The target is a retrotransposon Copia-like N-terminal domain-containing protein from the NPAAA clade.

Target sequence: MTRNANAGAIAPPAPPPQDPSQIPENIYYVHPFDGPSSVSVSPVLTHSNYHDWARSMRRALGAKNKFDFVDGTIPVPIPFDPSYKAWSRCNMLVHSWIMNSVKESIAQSIIYLYYSF

Starting nanobody, numbered sequentially along the chain: QVQLQESGGGSVQAGGSLRLSCVASGSISLRIGADWYRQAPGKQRELVAGIFGGSFTLYGDFVKGRFTISRDNAKNTVYLQMDSLKPEDTAVYYCAALAEGRGGDDIDYWGHGTQVTVSS

Every structure and binding verdict here came from computation, not experiment.

## Step 1: positions 56, 98 and 100

The first mutations were F56→S, L98→V and E100→Y. In CDR2, F56 had rested against the target's L45, W53, I98 and I110; in CDR3, L98 touched target A54 and R55, and E100 formed a salt bridge with R58. The variant was predicted to lose much of its affinity, and was dropped. It could not be placed reliably on the target. Removing an aromatic ring from a hydrophobic patch is a plausible cause, though untested alone.

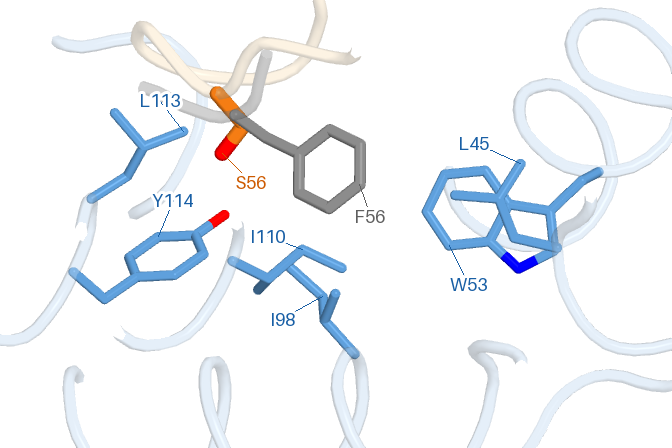
F56→S, overlaid on the earlier pose near target L45, W53, I98 and I110, with the old side chain gray, the new one orange and the target blue. Here and below, any dashes link polar atoms that lie close in one sampled model; the discussion ignores those that don't recur across predictions.

## Step 2: positions 52, 55 and 100

Next came F52→L, S55→R and E100→S. In CDR2, F52 had lain among target residues including W53, M57, L61 and F67, while S55 hydrogen-bonded to the V70 backbone. By prediction, this variant should bind more tightly, and it became the baseline. L52 made fewer contacts and S100 gave up the salt bridge. The binder's R55, however, lay along target Y112, L113 and Y114 and hydrogen-bonded to N91 and the F69 and L113 backbones, making it the likeliest contributor.

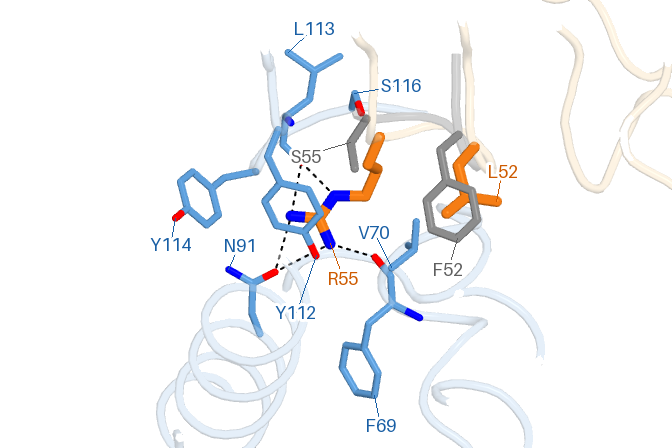
F52→L and S55→R, with target F69, V70, N91, Y112 and L113.

## Step 3: positions 31, 50 and 57

This step combined R31→H, G50→Y and T57→S. R31 in CDR1 had paired with target D71; in CDR2, G50 grazed target Y50 and T57 hydrogen-bonded to the I111 backbone. The variant bound far worse in the model and was discarded. The new tyrosine reached target L45 and Y50, but the salt bridge and the threonine's side-chain hydrogen bond disappeared, perhaps outweighing that gain.

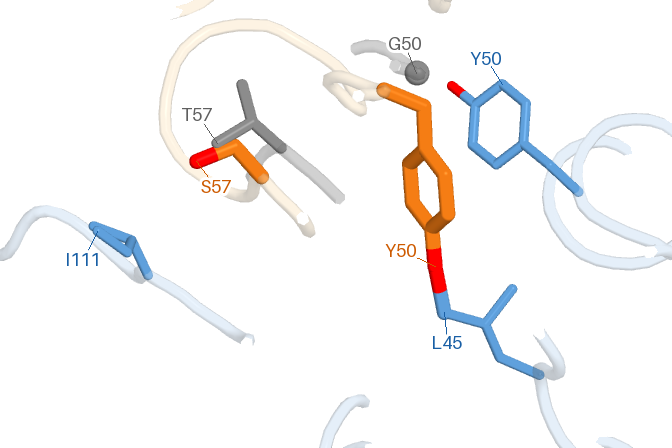
T57→S and G50→Y, with target L45, Y50 and I111.

## Step 4: position 57

T57→L alone replaced the threonine bonded to target strand residue I111. Predicted affinity improved, and the leucine was carried forward. It kept the backbone-to-backbone bond and settled against target I111, L113 and F117, which the binder's I51 now also reached. Covering this nonpolar surface was apparently worth more than the hydroxyl's hydrogen bond.

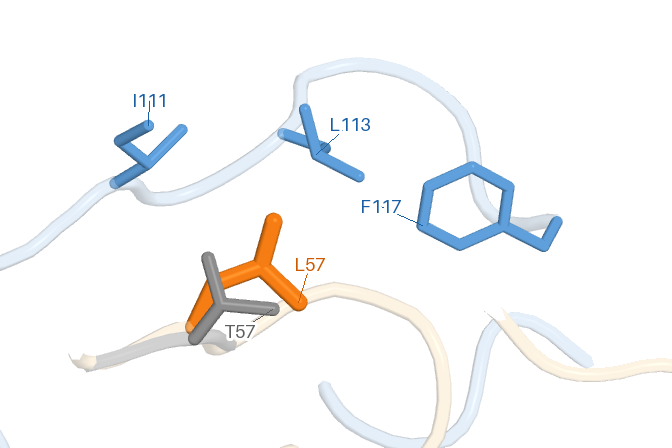
T57→L, with target I111, L113 and F117.

## Step 5: positions 50, 54 and 108

G50→P, G54→N and D108→T came together. Besides the glycine near target Y50, they replaced G54, backbone-bonded to target V70 and D71, and CDR3's D108, which engaged H51 and R55. Modeling suggested a large loss of affinity, so the baseline stood. N54 reached target S116 but lost the D71 bond, T108 could not form a salt bridge, and the binder's R55 let go of N91 and Y112. Any of these could have mattered.

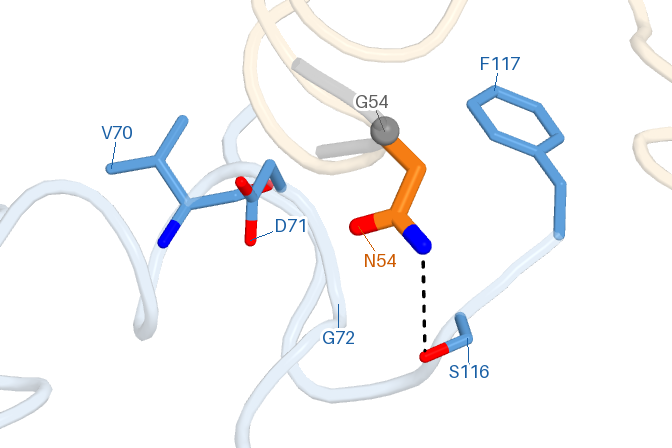
G54→N, with target V70, D71 and S116.

## Step 6: positions 52, 55 and 57

L52→F, R55→S and L57→T restored the original CDR2. L52 had touched target M57 and F67, while the arginine and L57 shared target L113. The result was a predicted looser binder and was not kept. F52 regained broad contact, but the serine could not reach target N91 and the threonine missed F117, suggesting that the ring did not compensate.

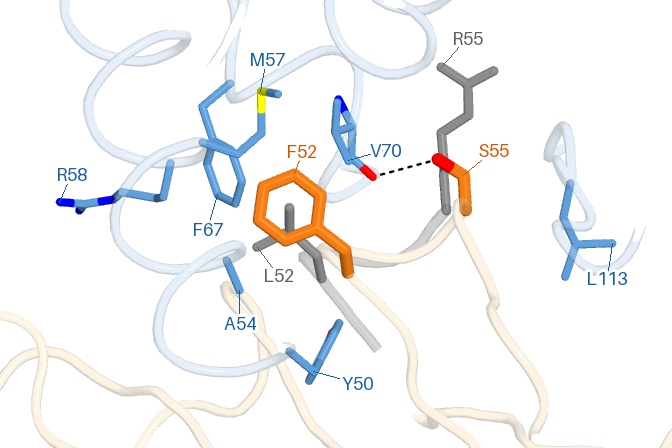
R55→S and L52→F, with target M57, F67, V70 and L113.

## Step 7: positions 53, 57 and 96

The mutations were G53→K, L57→K and A96→P. G53 had skimmed target F67, V70 and D71, L57 covered I111, L113 and F117, and A96 lay just beside H51. Computed affinity fell sharply, and the baseline was retained. K53 paired with target D71, but the binder's R31 lost that partner, so one salt bridge merely replaced another. P96 met H51, while K57 gave up the leucine's hydrophobic contacts, a probable cost.

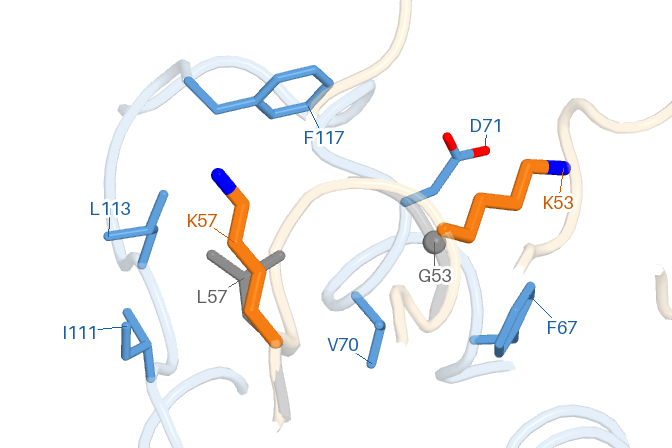
L57→K and G53→K, with target F67, D71, I111, L113 and F117.

## Step 8: positions 54, 98 and 106

G54→D, L98→N and D106→G altered the glycine bonded to target V70 and D71, the leucine against H51, A54 and R55, and an aspartate paired with R59. This variant was expected to bind much less tightly and was set aside. D54 sat against target D71, plausibly repelling it. N98 found hydrogen bonds to target H51 and R55, but G106 lost the salt bridge.

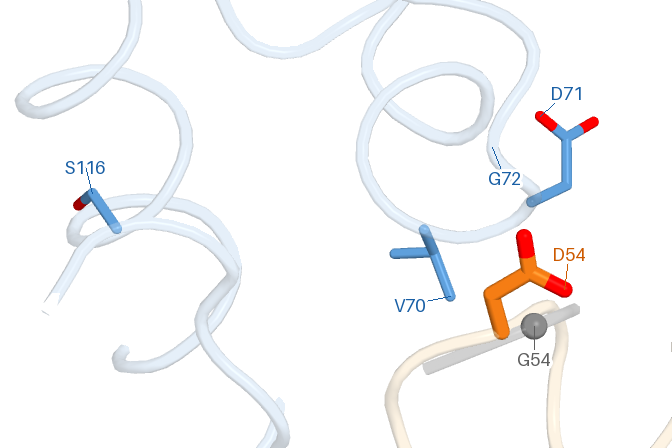
G54→D, with target V70, D71 and G72.

## Step 9: position 50

G50→V added a branched side chain where glycine had only brushed target Y50. The modeled variant bound worse and was not adopted. Valine touched the tyrosine, but the binder's L47 and I51 both lost their interactions with it. Branching so near the backbone may have disturbed the neighbors.

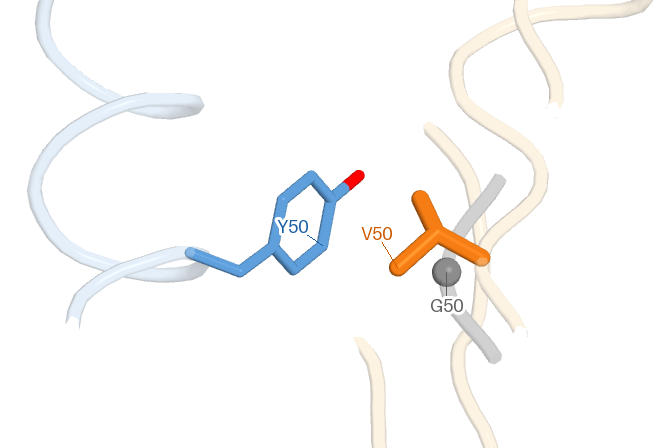
G50→V, with target Y50.

## Step 10: position 55

R55→M replaced the arginine whose side chain hydrogen-bonded to target N91, Y112 and the F69 and L113 backbones. Predicted affinity worsened greatly, so arginine stayed. Methionine preserved the backbone pairing and similar packing, but none of those side-chain bonds. The arginine's value therefore seemed to lie largely in its polar tip.

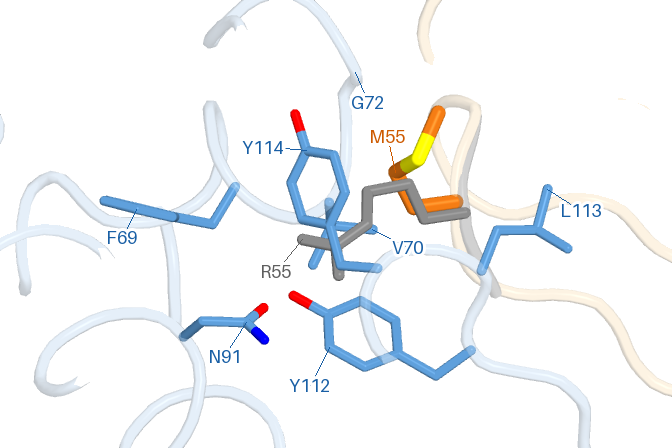
R55→M, with target F69, V70, N91, Y112 and L113.

## Step 11: position 50

G50→L again changed the glycine beside target Y50. Modeling suggested that the binder roughly retained its affinity, and the baseline was unchanged. Leucine contacted the tyrosine while the binder's L47 shifted to target H47, apparently an even trade. Size alone thus could not explain valine's result; leucine branches farther from the backbone, which may be easier to accommodate.

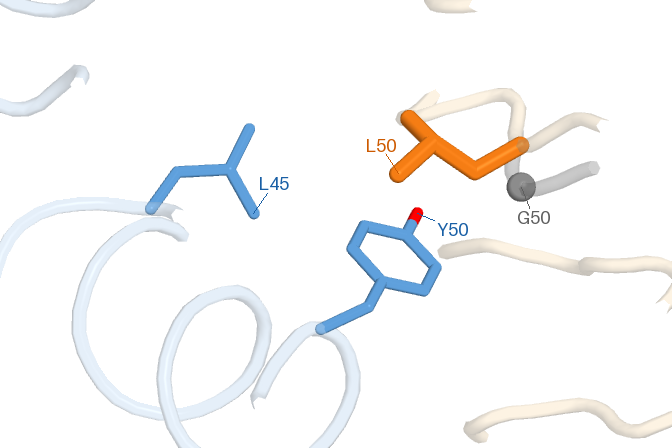
G50→L, with target L45 and Y50.

## Step 12: positions 32, 52 and 55

Here I32→F joined L52→F and R55→T. I32 in CDR1 had touched target R58 and F67, L52 met M57 and F67, and the arginine reached N91. The resulting binder was computed to be looser and was rejected. F32 kept the same partners and F52 added more, but threonine lacked the arginine's reach, the probable liability. Binder residues I51 and L57 also lost target F117.

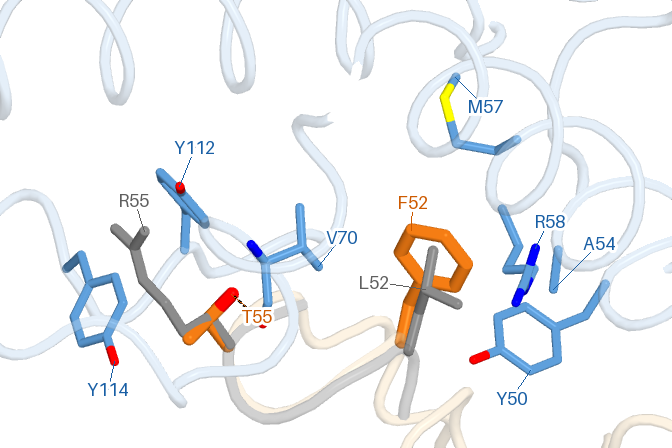
R55→T and L52→F, with target M57, R58, V70, Y112 and Y114.

## Step 13: positions 35, 53 and 97

D35→N, G53→A and A97→G were all small changes. D35 in CDR1 had touched target Y50 and hydrogen-bonded to H51, G53 lay near F67, V70 and D71, and A97 grazed H51. The variant lost substantial affinity in the prediction and went no further. N35 kept its partners, and A53 pressed closer while neighboring G54 lost its bond to target D71. Crowding is possible, but the contacts do not explain so large a drop.

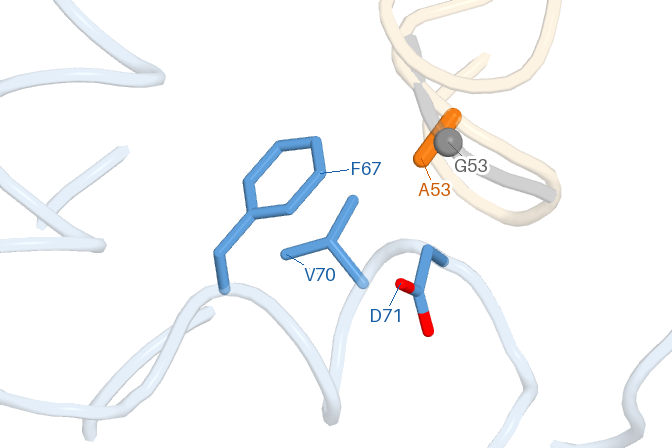
G53→A, with target F67, V70 and D71.

## Step 14: positions 33, 52 and 99

This step brought G33→L, L52→F and A99→D. Neither G33 in CDR1 nor A99 in CDR3 had any steady target contact, while L52 met target M57 and F67. The variant was predicted to bind more tightly and became the baseline. L33 lay against target Y50, H51 and A54, and F52 recovered its broad contacts, this time with the binder's R55 present. D99 made no lasting contact. Fuller coverage of the target helix probably helped, though no mutation was isolated.

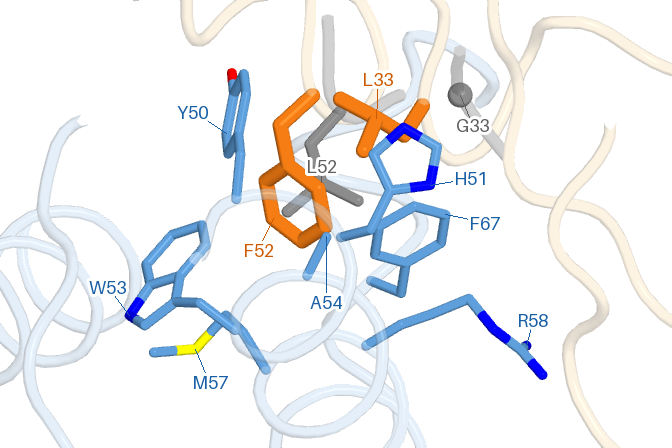
L52→F and G33→L, with target Y50, H51, W53, A54, M57 and F67.

## Step 15: positions 31, 33 and 108

R31→D, L33→I and D108→S followed. R31 now only skimmed target F67, D71 and T73, L33 covered Y50, H51 and A54, and D108 paired with R55. Modeled binding was far worse, and the baseline held. I33 kept the leucine's partners, while S108 hydrogen-bonded to target H51 and R55 without a salt bridge. That loss, or placing D31 near the acidic D71, may have been responsible.

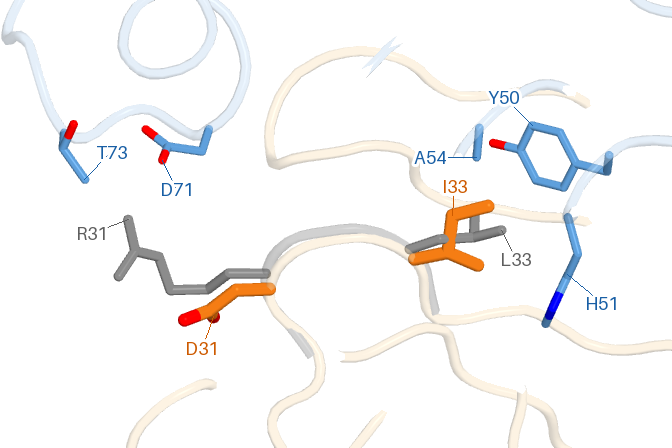
L33→I and R31→D, with target Y50, H51, A54 and D71.

## Step 16: positions 32, 35 and 59

The mutations were I32→T, D35→W and Y59→N. I32 had contacted target R58 and F67, and D35 bonded to H51. Y59 in CDR2 leaned on target I111, its backbone bonding to H47 and S109. Predicted affinity dropped steeply, and none was kept. T32 moved to target D71 and N59 nearly lost contact. W35 occupied target Y50 and H51, apparently displacing the binder's L33.

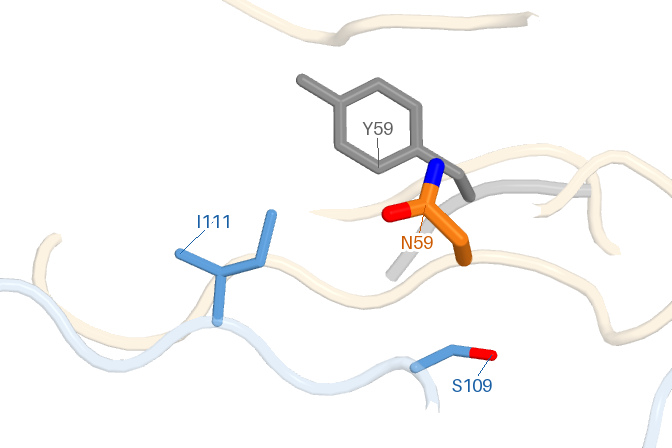
Y59→N, with target S109 and I111.

## Step 17: position 51

I51→Y replaced the CDR2 isoleucine that rested against target F117. Modeling suggested a loss of affinity, so isoleucine remained. The tyrosine only grazed target Y50 and L113, and the binder's G54 lost its bonds to S116 and F117. The larger ring probably unsettled the fit against the target's C-terminal end.

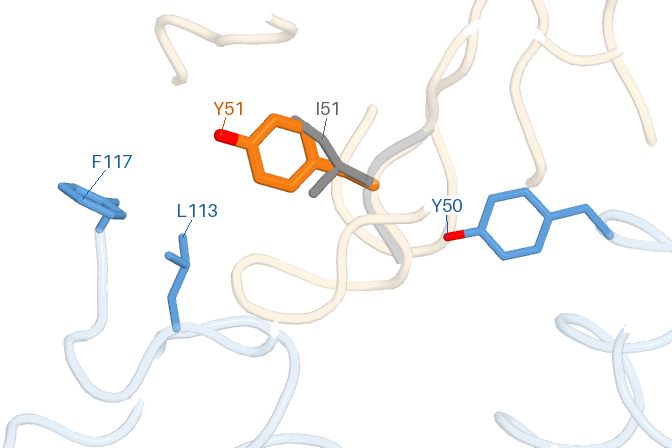
I51→Y, with target Y50, L113 and F117.

## What the predictions favor

The best design came from step 14, carrying G33→L, S55→R, T57→L, A99→D and E100→S. It was predicted to bind far better than the start, with a confidently modeled interface.

Final sequence: QVQLQESGGGSVQAGGSLRLSCVASGSISLRILADWYRQAPGKQRELVAGIFGGRFLLYGDFVKGRFTISRDNAKNTVYLQMDSLKPEDTAVYYCAALDSGRGGDDIDYWGHGTQVTVSS

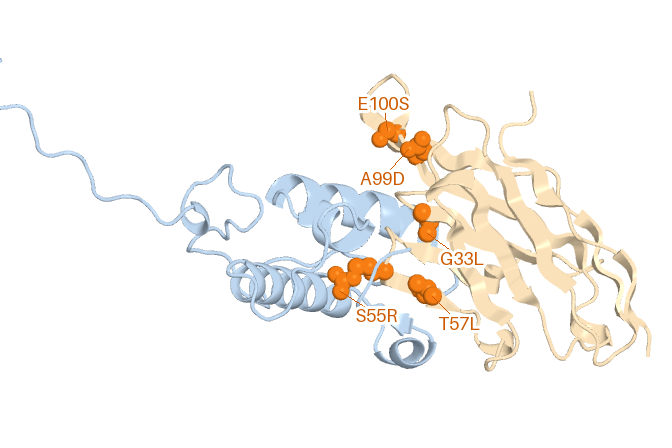
The final complex, with the target pale blue, the binder pale orange and side chains differing from the start as orange spheres.

The predictions favor an interface carried by CDR2. The clearest preferences are arginine at binder position 55, hydrogen-bonding to target N91 and nearby backbone, and leucine at 57 with isoleucine at 51, both meeting target F117. With less direct evidence, they favor aromatics at 52, 56 and 59 for the target's hydrophobic helix and strand surfaces, leucine at 33, and aspartates at 35, 106 and 108 facing target H51, R55 and R58.

They disfavor methionine or short side chains at 55, tyrosine at 51 and valine at 50, where glycine or leucine served. Glycines 53 and 54 seem best left alone and acids best kept away from target D71, although those changes were only tested in combination.